# Reshaping a nanobody against an AIG2-like gamma-glutamyl cyclotransferase

The target is an AIG2-like gamma-glutamyl cyclotransferase from Gammaproteobacteria: MNWYFAYGSNMNPARMQARGMTVLEALSGHLPGYSLCFNKRAADRAPGRAYANIRHQREGRVEGVLYRLADAGEIAKLDHFEGTPIYYSRECLPIVAAHGVQPAWVYIANPAFREEGLLPSADYLAHLLAGRELLSEAYWSTLAAWSVHPD

The starting nanobody is: EVQLLESGGGEVQPGGSLRLSCAASGFTLSDYINSWYRQAPGKQREWVSTIDKSGTTWYAESVKGRFTISRDNAKNTLYLQMSSLRAEDTAVYYCATLITTRRTKYSILFEQYWGQGTLVTVKP

Structure prediction before any mutation:
């Protein structure tokens, strides 16, 4: 499978490029029944900060960028940056796009690395905001208004 | 048509500085994501730095604090200012731009365009 749904910093194609990903296409997509949160603990030297995650929520909706990758092997490059399988697990989920439902790879934080009450940094959130062209205005505005960790 | 032409490579002593330039023609650099890559002999090409449409920059950890990417929109030219150069910085440096070949309400198609490369040699 060569489809990948990004709801976090990889919505920024510059970040994908910096991670060595060969992307052919980026589509608007969404995942119903989930909501965006920032509860994946930063494992590095950034205490109090979090990375993006999704969690089940019956009336929820996560928007993101649905990437078509060059081939099925490309997704393995992201496993390294996501710390898979330790920090994030990679799952196949049905993403709704304009052409219909597209099965795609999605990263979800493992329970051991979830922590509530954390905030994303402004620099991290800026990567999500860079997905603007493929997000609805309402969703993007919600991201732009998200509280950030004071640096 | 679409062209990226690098210049500014050469030999330099350790600790020295060089500025690489990449002149673009056939398109406007600031409409796209622009990057520098490098390839040392016998190694895979590696990402060095990126500047996006809004001017936000990112750097590989190995060059952070020593290299600065910038773009002169009036000259349609991308730059890489390199300082505190080390032997491990010896490589062919490539300018690259991620061009949008088609854009719709719901989708963006990409193609990566590359320059020819310019050689930087840091003497041992």
């Amino acid at each position: 499978m060569n489809w990948y749904f990004a709801y976090g910093s990889n919505m920024n194609p510059a970040r994908m490029q910096a991670r060595g990903m060969t992307v052919l296409e980026a589509l608007s997509g969404h995942l119903p029944g989930y909501s965006l949160c920032f509860n994946k603990r930063a494992a590095d030297r950034a205490p109090g900060r979090a990375y993006a995650n999704i969690r089940h929520q019956r009336e929820g909706r996560v928007e993101g960028v649905l990437y078509r990758l060059a081939d099925a092997g490309e997704i393995a490059k992201l496993d390294h940056f996501e710390g898979t399988p330790i920090y994030y697990s990679r799952e196949c989920l049905p993403i709704v796009a304009a052409h219909g439902v597209q099965p795609a790879w999605v990263y979800i934080a493992n329970p051991a690395f979830r922590e509530e009450g954390l905030l994303p940094s402004a620099d991290y959130l800026a990567h999500l905001l860079a997905g603007r062209e493929l997000l609805s205005e309402a969703y993007w505005s919600t991201l732009a208004a998200w509280s950030v960790h004071p640096d | 048509e679409v062209q990226l032409l690098e210049s500014g490579g050469g030999e330099v002593q350790p600790g020295g500085s060089l500025r690489l330039s990449c002149a673009a023609s056939g398109f406007t650099l600031s409409d796209y994501i622009n990057s520098w890559y490098r390839q040392a002999p016998g190694k895979q090409r590696e990402w060095v730095s990126t500047i996006d449409k809004s001017g936000t920059t990112w750097y590989a950890e190995s060059v952070k604090g020593r290299f600065t990417i910038s773009r002169d929109n009036a000259k349609n030219t991308l730059y890489l200012q390199m300082s505190s150069l080390r032997a491990e910085d010896t490589a062919v440096y490539y300018c690259a731009t991620l061009i949008t070949t088609r854009r719709t309400k719901y989708s963006i198609l990409f193609e990566q365009y590359w320059g020819q490369g310019t050689l930087v040699t840091v003497k041992p």

The site combines a strand edge with neighbouring helices and loops. The nanobody's CDR3 pairs backbone to backbone with target Leu24, Ala26 and Ser28, while CDR1, CDR2 and the framework meet the target helix spanning Pro13 to Ala18. Target Glu133 offers a negative charge beside the nonpolar target Leu134.

All structures and binding effects here come from computation, not measurement. Numbering runs sequentially along each chain rather than by an antibody scheme, and residues belong to the nanobody unless marked as the target's. Each design is built on and compared with the template, the best sequence so far.

## Design 1: S35G and S107G

With S35G and S107G, computed binding goes down sharply. Ser35 in CDR1 only grazes target Gln17, and Ser107 in CDR3 brushes the target strand, yet the variant cannot be placed reliably. Such light contacts explain little, though glycine may loosen the backbone.

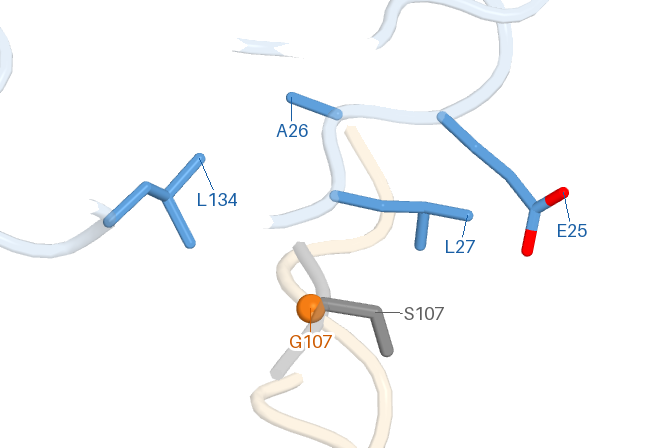
S107G is shown with the old side chain in gray, the replacement in orange, and target Glu25, Ala26, Leu27 and Leu134 in blue. In every panel, a dashed line is a polar contact in that particular model; the text counts only contacts that most of the models share.

## Design 2: W58D and F110L

Predicted affinity decreases with W58D and F110L. In CDR2, Asp58 trades tryptophan's contacts with target Ala14 and His127 for a salt bridge to target Arg15. Leu110 loses phenylalanine's packing along target Val23 to Ala26 and its backbone bond to target Leu24, losses that may outweigh the new charge pair.

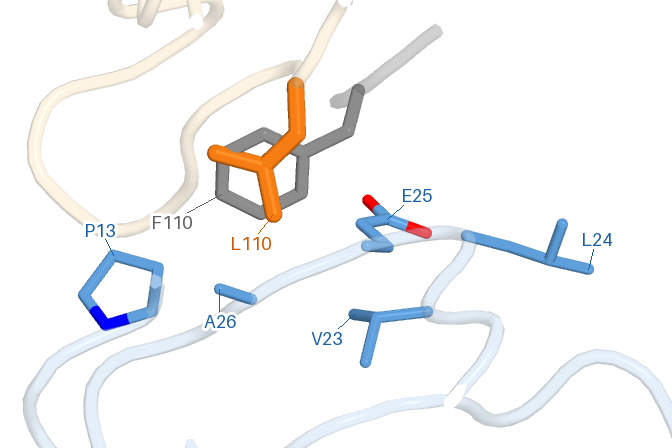
F110L sits beside target Pro13 and Val23 to Ala26.

## Design 3: W58Y, L98N and I108N

Combining W58Y, L98N and I108N sends computed binding far down, leaving no dependable complex. In the template, Leu98 rests against target Gln17 and Ile108 against target Leu134. Polar asparagines probably replace this packing poorly, although the smaller ring at 58 may contribute.

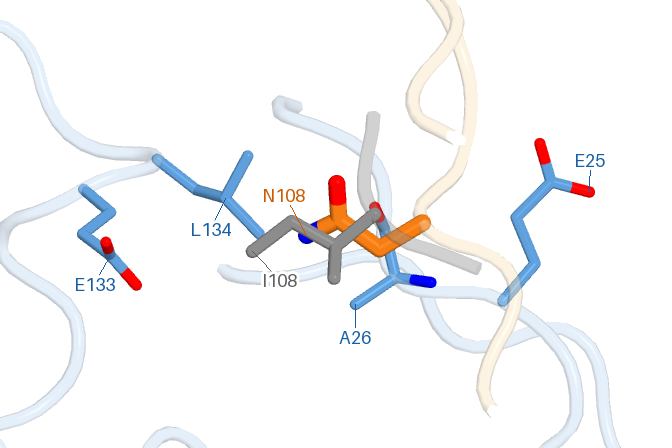
I108N is overlaid on the template's pose near target Ala26 and Leu134.

## Design 4: K53G and Q112Y

K53G with Q112Y leaves predicted affinity about level, so the template stays. Gly53 gives up a salt bridge to target Glu133, and Tyr112 leaves target Gln17 for target Thr22 and the Val23 backbone. Meanwhile Arg102 takes over target Glu133 as Arg103 turns to target Glu25, so gains and losses may cancel.

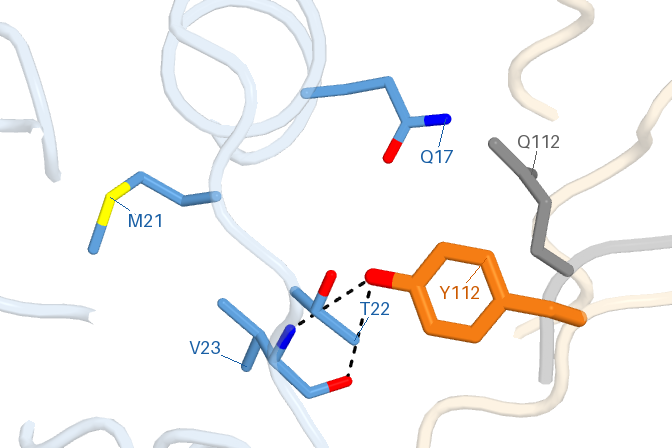
Q112Y appears with target Gln17, Thr22 and Val23.

## Design 5: Y106L and F110H

Y106L and F110H bring a large decrease in predicted affinity, and the binding mode becomes uncertain. Tyr106, against target Ala98, and Phe110 sit at opposite ends of the paired CDR3 stretch. Removing one ring and making the other more polar may unsettle that pairing.

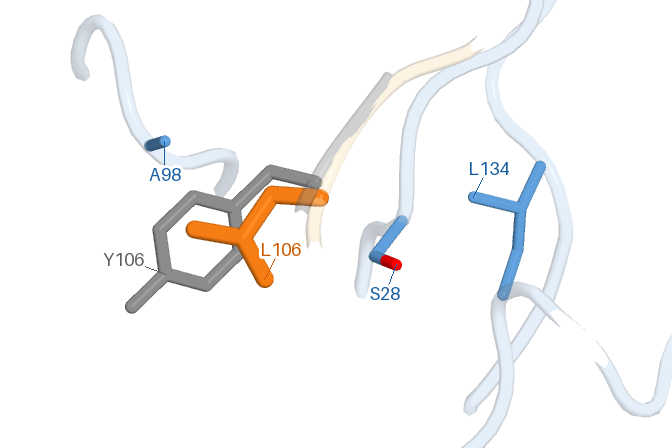
Y106L faces target Ser28, Ala98 and Leu134.

## Design 6: S107M and Q112M

Computed binding goes down steeply with S107M and Q112M. Met107 lies against target Glu25 and Leu27, which serine only skims, while Met112 touches target Gln17 without glutamine's hydrogen bond. That lost bond may matter, but the contacts do not account for so large a drop.

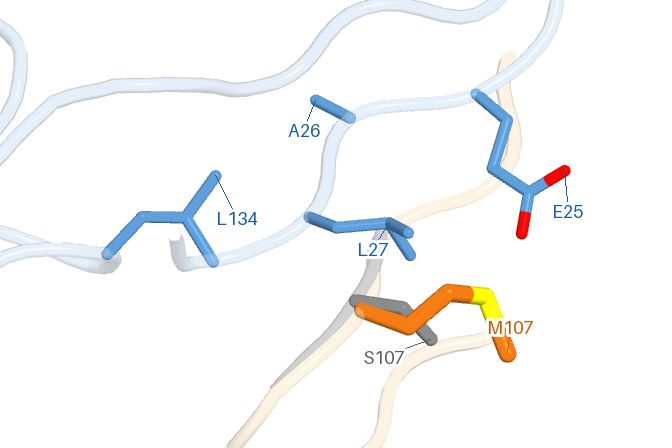
S107M lies near target Glu25 and Leu27.

## Design 7: S35R and L109H

After S35R and L109H, predicted affinity decreases. Arg35 adds hydrogen bonds to target Gln17, and His109 bonds to target Glu25. However, Ile33, Trp47 and Thr50 lose or change partners around the target helix, suggesting that the long arginine displaces its neighbours.

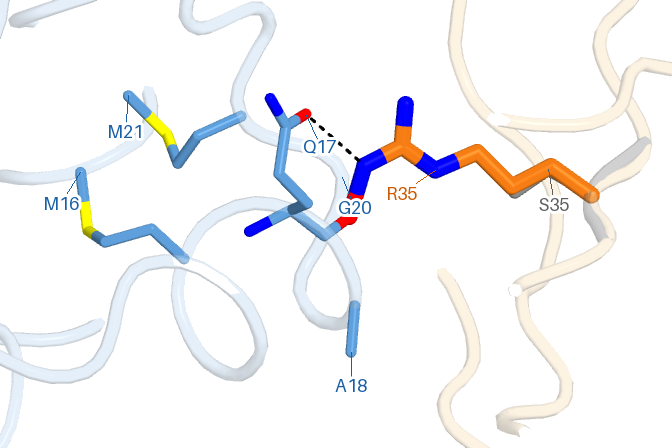
S35R is drawn near target Gln17 and Ala18, with the old binder overlaid on the new pose.

## Design 8: W58Q and F110A

W58Q and F110A drive computed binding far down, and no trustworthy arrangement emerges. Both remove aromatic surface, from beside target His127 and the target strand respectively. Alanine's methyl group is unlikely to fill the space Phe110 occupies, but this pair alone cannot separate the effects.

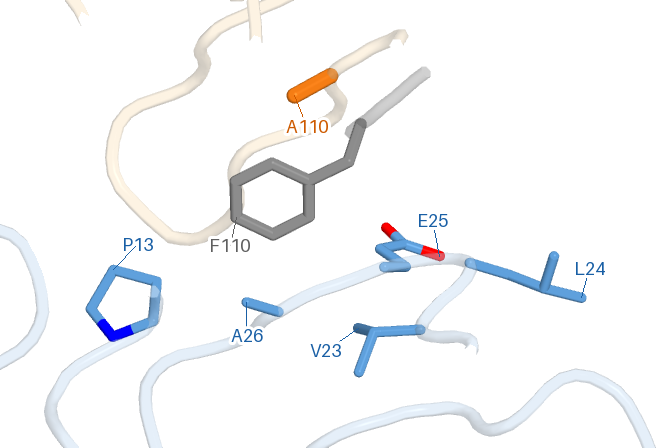
F110A is seen with target Pro13 and Val23 to Ala26.

## Design 9: S35T and W58Q

Predicted affinity increases with S35T and W58Q, and both enter the template. Thr35 stays at the fringe of target Gln17, while Gln58 makes only glancing contact with target Ala14, Arg15 and Ala18. These contacts do not explain the gain. Because W58Q is tolerated here, F110A becomes the likelier cause of the preceding loss.

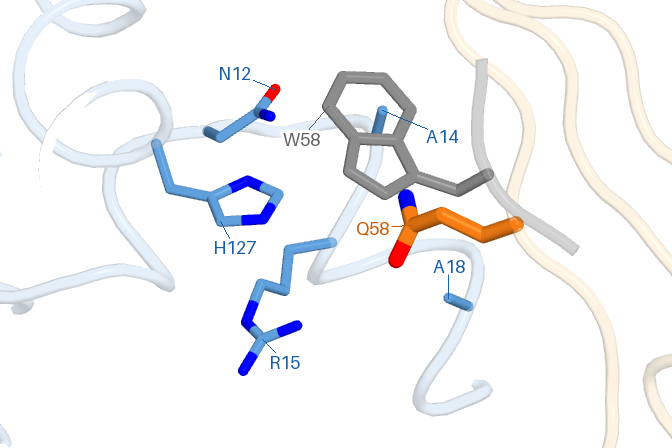
W58Q sits among target Ala14, Arg15, Ala18 and His127.

## Design 10: I108Y and L109I

With I108Y and L109I, computed binding goes up, and both are carried forward. Tyr108 keeps the backbone bond to target Ala26 and now rests on that residue as well as target Leu134. Ile109 still meets target Glu25.

Nearby, Tyr106 and Ser107 settle against target Ser28 and Leu27 respectively, and Arg102 replaces Arg103 at target Glu133. The pair appears to seat CDR3 more closely along the strand.

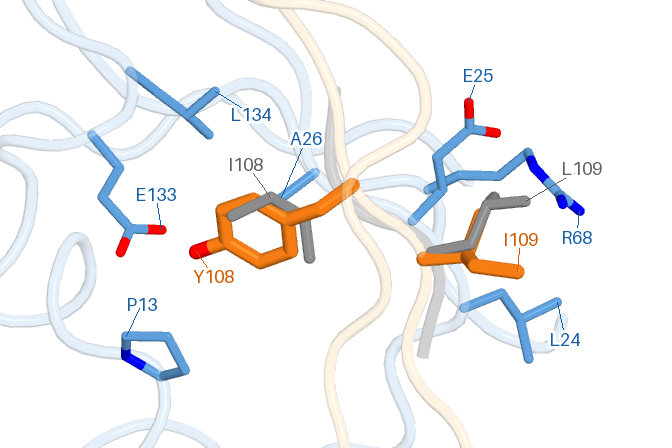
I108Y and L109I appear with target Glu25, Ala26, Glu133 and Leu134.

## Design 11: Y106I and F110L

Y106I and F110L decrease predicted affinity. The strand pairing survives, but Ile106 loses target Ala98, and Leu110 misses target Pro13 and Tyr67, which Phe110 reaches in this template. Gln58 also loses a hydrogen bond it now makes to the target Ala14 backbone. Aliphatic side chains seem to lack the reach of the rings.

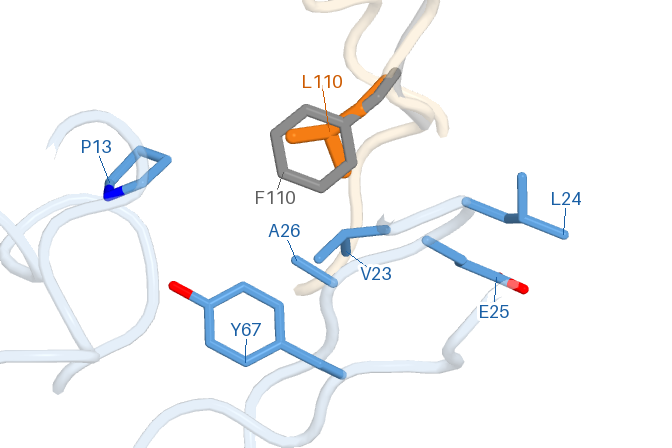
F110L is shown with target Pro13, Val23, Ala26 and Tyr67.

## Design 12: I33L, Y106P and S107I

Computed binding goes down heavily with I33L, Y106P and S107I, and the complex is poorly defined. Proline lacks an amide hydrogen and restricts the backbone, so it may disrupt pairing with target Ser28. Altered packing at 33, against target Pro13 and Ala14, or bulk at 107 could also contribute.

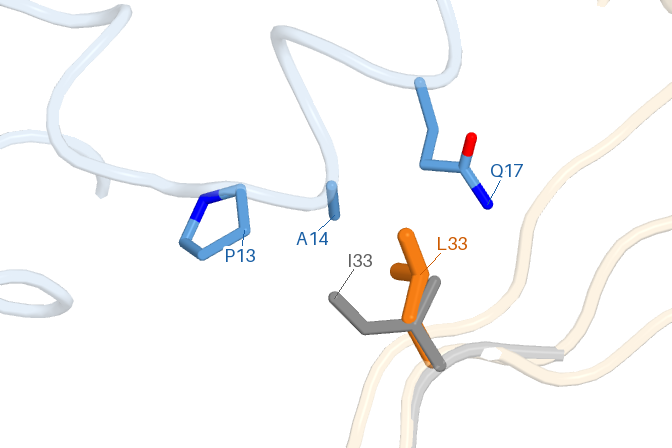
I33L is overlaid on the template's pose beside target Pro13, Ala14 and Gln17.

## Design 13: D52H and S107Q

D52H plus S107Q greatly decreases predicted affinity. In the template, Asp52 in CDR2 just reaches target Asn12 and Ala14, and Ser107 fits against target Leu27. Larger residues may crowd these spots, though the variant gives no reliable structure to check.

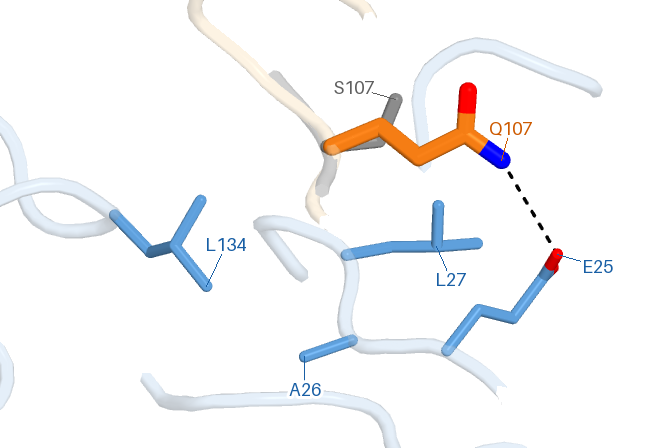
S107Q lies beside target Glu25, Leu27 and Leu134.

## Design 14: T35S, F110N and Q112Y

Together, T35S, F110N and Q112Y take computed binding far down, with no convincing placement. Asn110 is the main suspect, since a small polar amide replaces a broadly packed ring. T35S is conservative, and Q112Y appears in a neutral pair in Design 4.

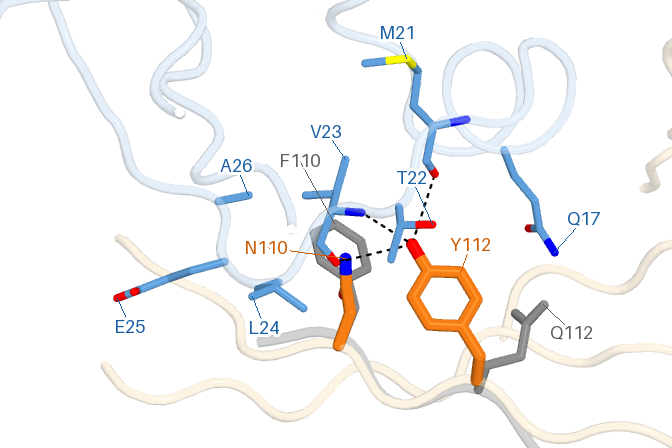
F110N and Q112Y are drawn with target Gln17 and Met21 to Ala26.

## Design 15: T35S, S54N and T56G

Predicted affinity increases with T35S, S54N and T56G, making this the template. The restored Ser35 now hydrogen-bonds to target Gln17. Positions 54 and 56 have no lasting target contact before or after, so any contribution may come through the shape of CDR2.

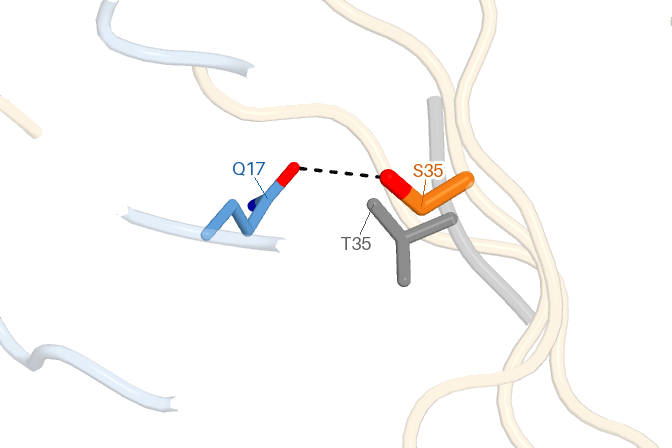
T35S sits next to target Gln17.

## Design 16: Y106W and Y108N

Y106W and Y108N send computed binding sharply down, and the docking is unresolved. Asn108 probably cannot cover target Ala26 and Leu134 as tyrosine does, echoing Design 3. Tryptophan may also be too bulky beside target Ser28 and Ala98.

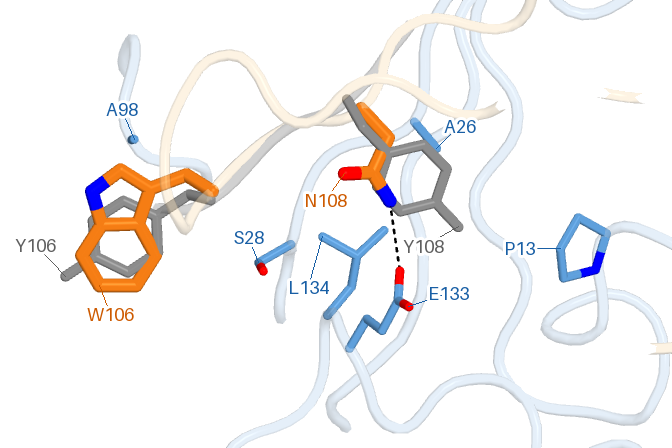
Y106W and Y108N face target Ala26, Ser28, Ala98 and Leu134.

## Design 17: R102N and Y108H

A large decrease in predicted affinity follows R102N and Y108H. Asn102 loses the salt bridge to target Glu133. His108 keeps its backbone bond to target Ala26 but shifts its packing from there to target Glu133, still touching target Leu134. Lost charge and reduced nonpolar cover are both plausible causes.

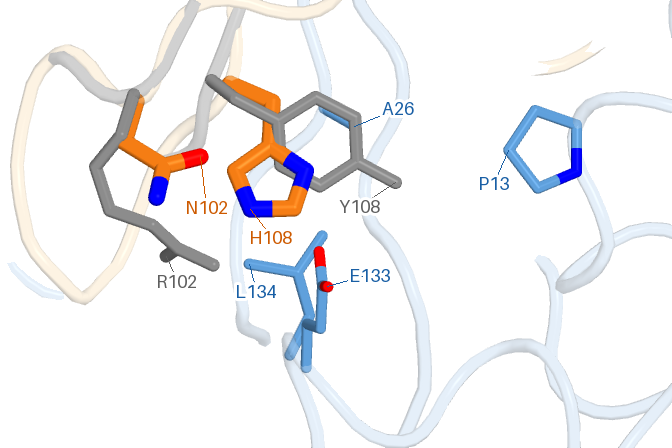
Y108H and R102N appear with target Ala26, Glu133 and Leu134.

## Design 18: G56T, Q58W and I109R

Computed binding goes down with G56T, Q58W and I109R. Thr56 stays clear of the target, while Trp58 regains packing against target Ala14 and His127 at the cost of glutamine's hydrogen bond. Arg109 scarcely meets target Glu25 despite their opposite charges, and Tyr37 replaces Ser35 in bonding to target Gln17. The loss may be shared among these changes.

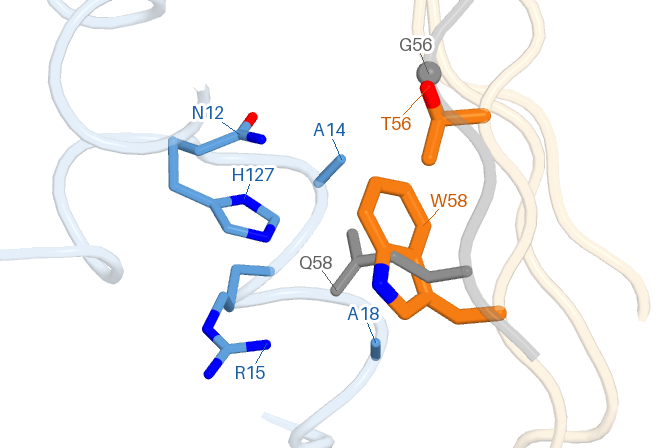
Q58W and G56T are shown with target Ala14, Arg15 and His127.

## The resulting nanobody

Design 15 is the best overall, with predicted affinity far above the start and a confidently modelled interface. It carries S54N, T56G, W58Q, I108Y and L109I, with position 35 back at serine.

Its sequence is: EVQLLESGGGEVQPGGSLRLSCAASGFTLSDYINSWYRQAPGKQREWVSTIDKNGGTQYAESVKGRFTISRDNAKNTLYLQMSSLRAEDTAVYYCATLITTRRTKYSYIFEQYWGQGTLVTVKP

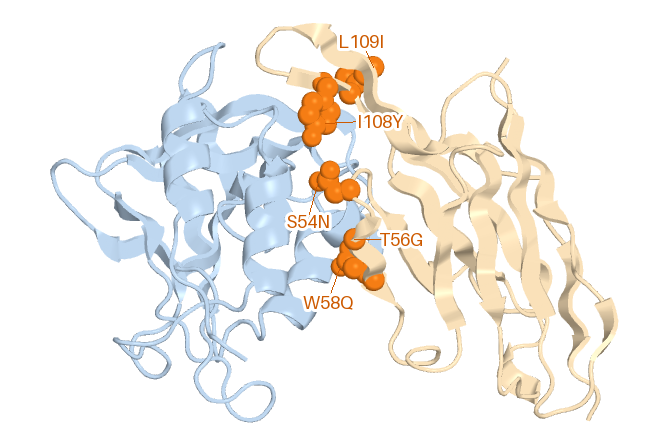
The whole complex shows the target in pale blue and the nanobody in pale orange, with side chains that differ from the start as orange spheres.

## What this target wants from a binder

The predictions favor a CDR3 that pairs with the target strand through the backbones of 106, 108 and 110, each bearing an aromatic ring. Tyr106 reaches target Ala98, Tyr108 covers target Ala26 and Leu134, and Phe110 spans the strand and target Pro13 and Tyr67. Between them, they favor a small serine at 107 and an aliphatic residue at 109.

Around this core, the favored design sets Lys53 and Arg102 against target Glu133. Ile33, Trp47, Thr50 and Leu98 line the target helix, Ser35 and Gln112 hydrogen-bond to target Gln17, and Gln58 bonds to the target Ala14 backbone.

The predictions disfavor designs with smaller or polar residues at 110, asparagine or histidine at 108, replacements of Tyr106 or Ser107, arginine at 35, or no charge at 102. Because the replacements come in groups, each single-position preference remains an inference.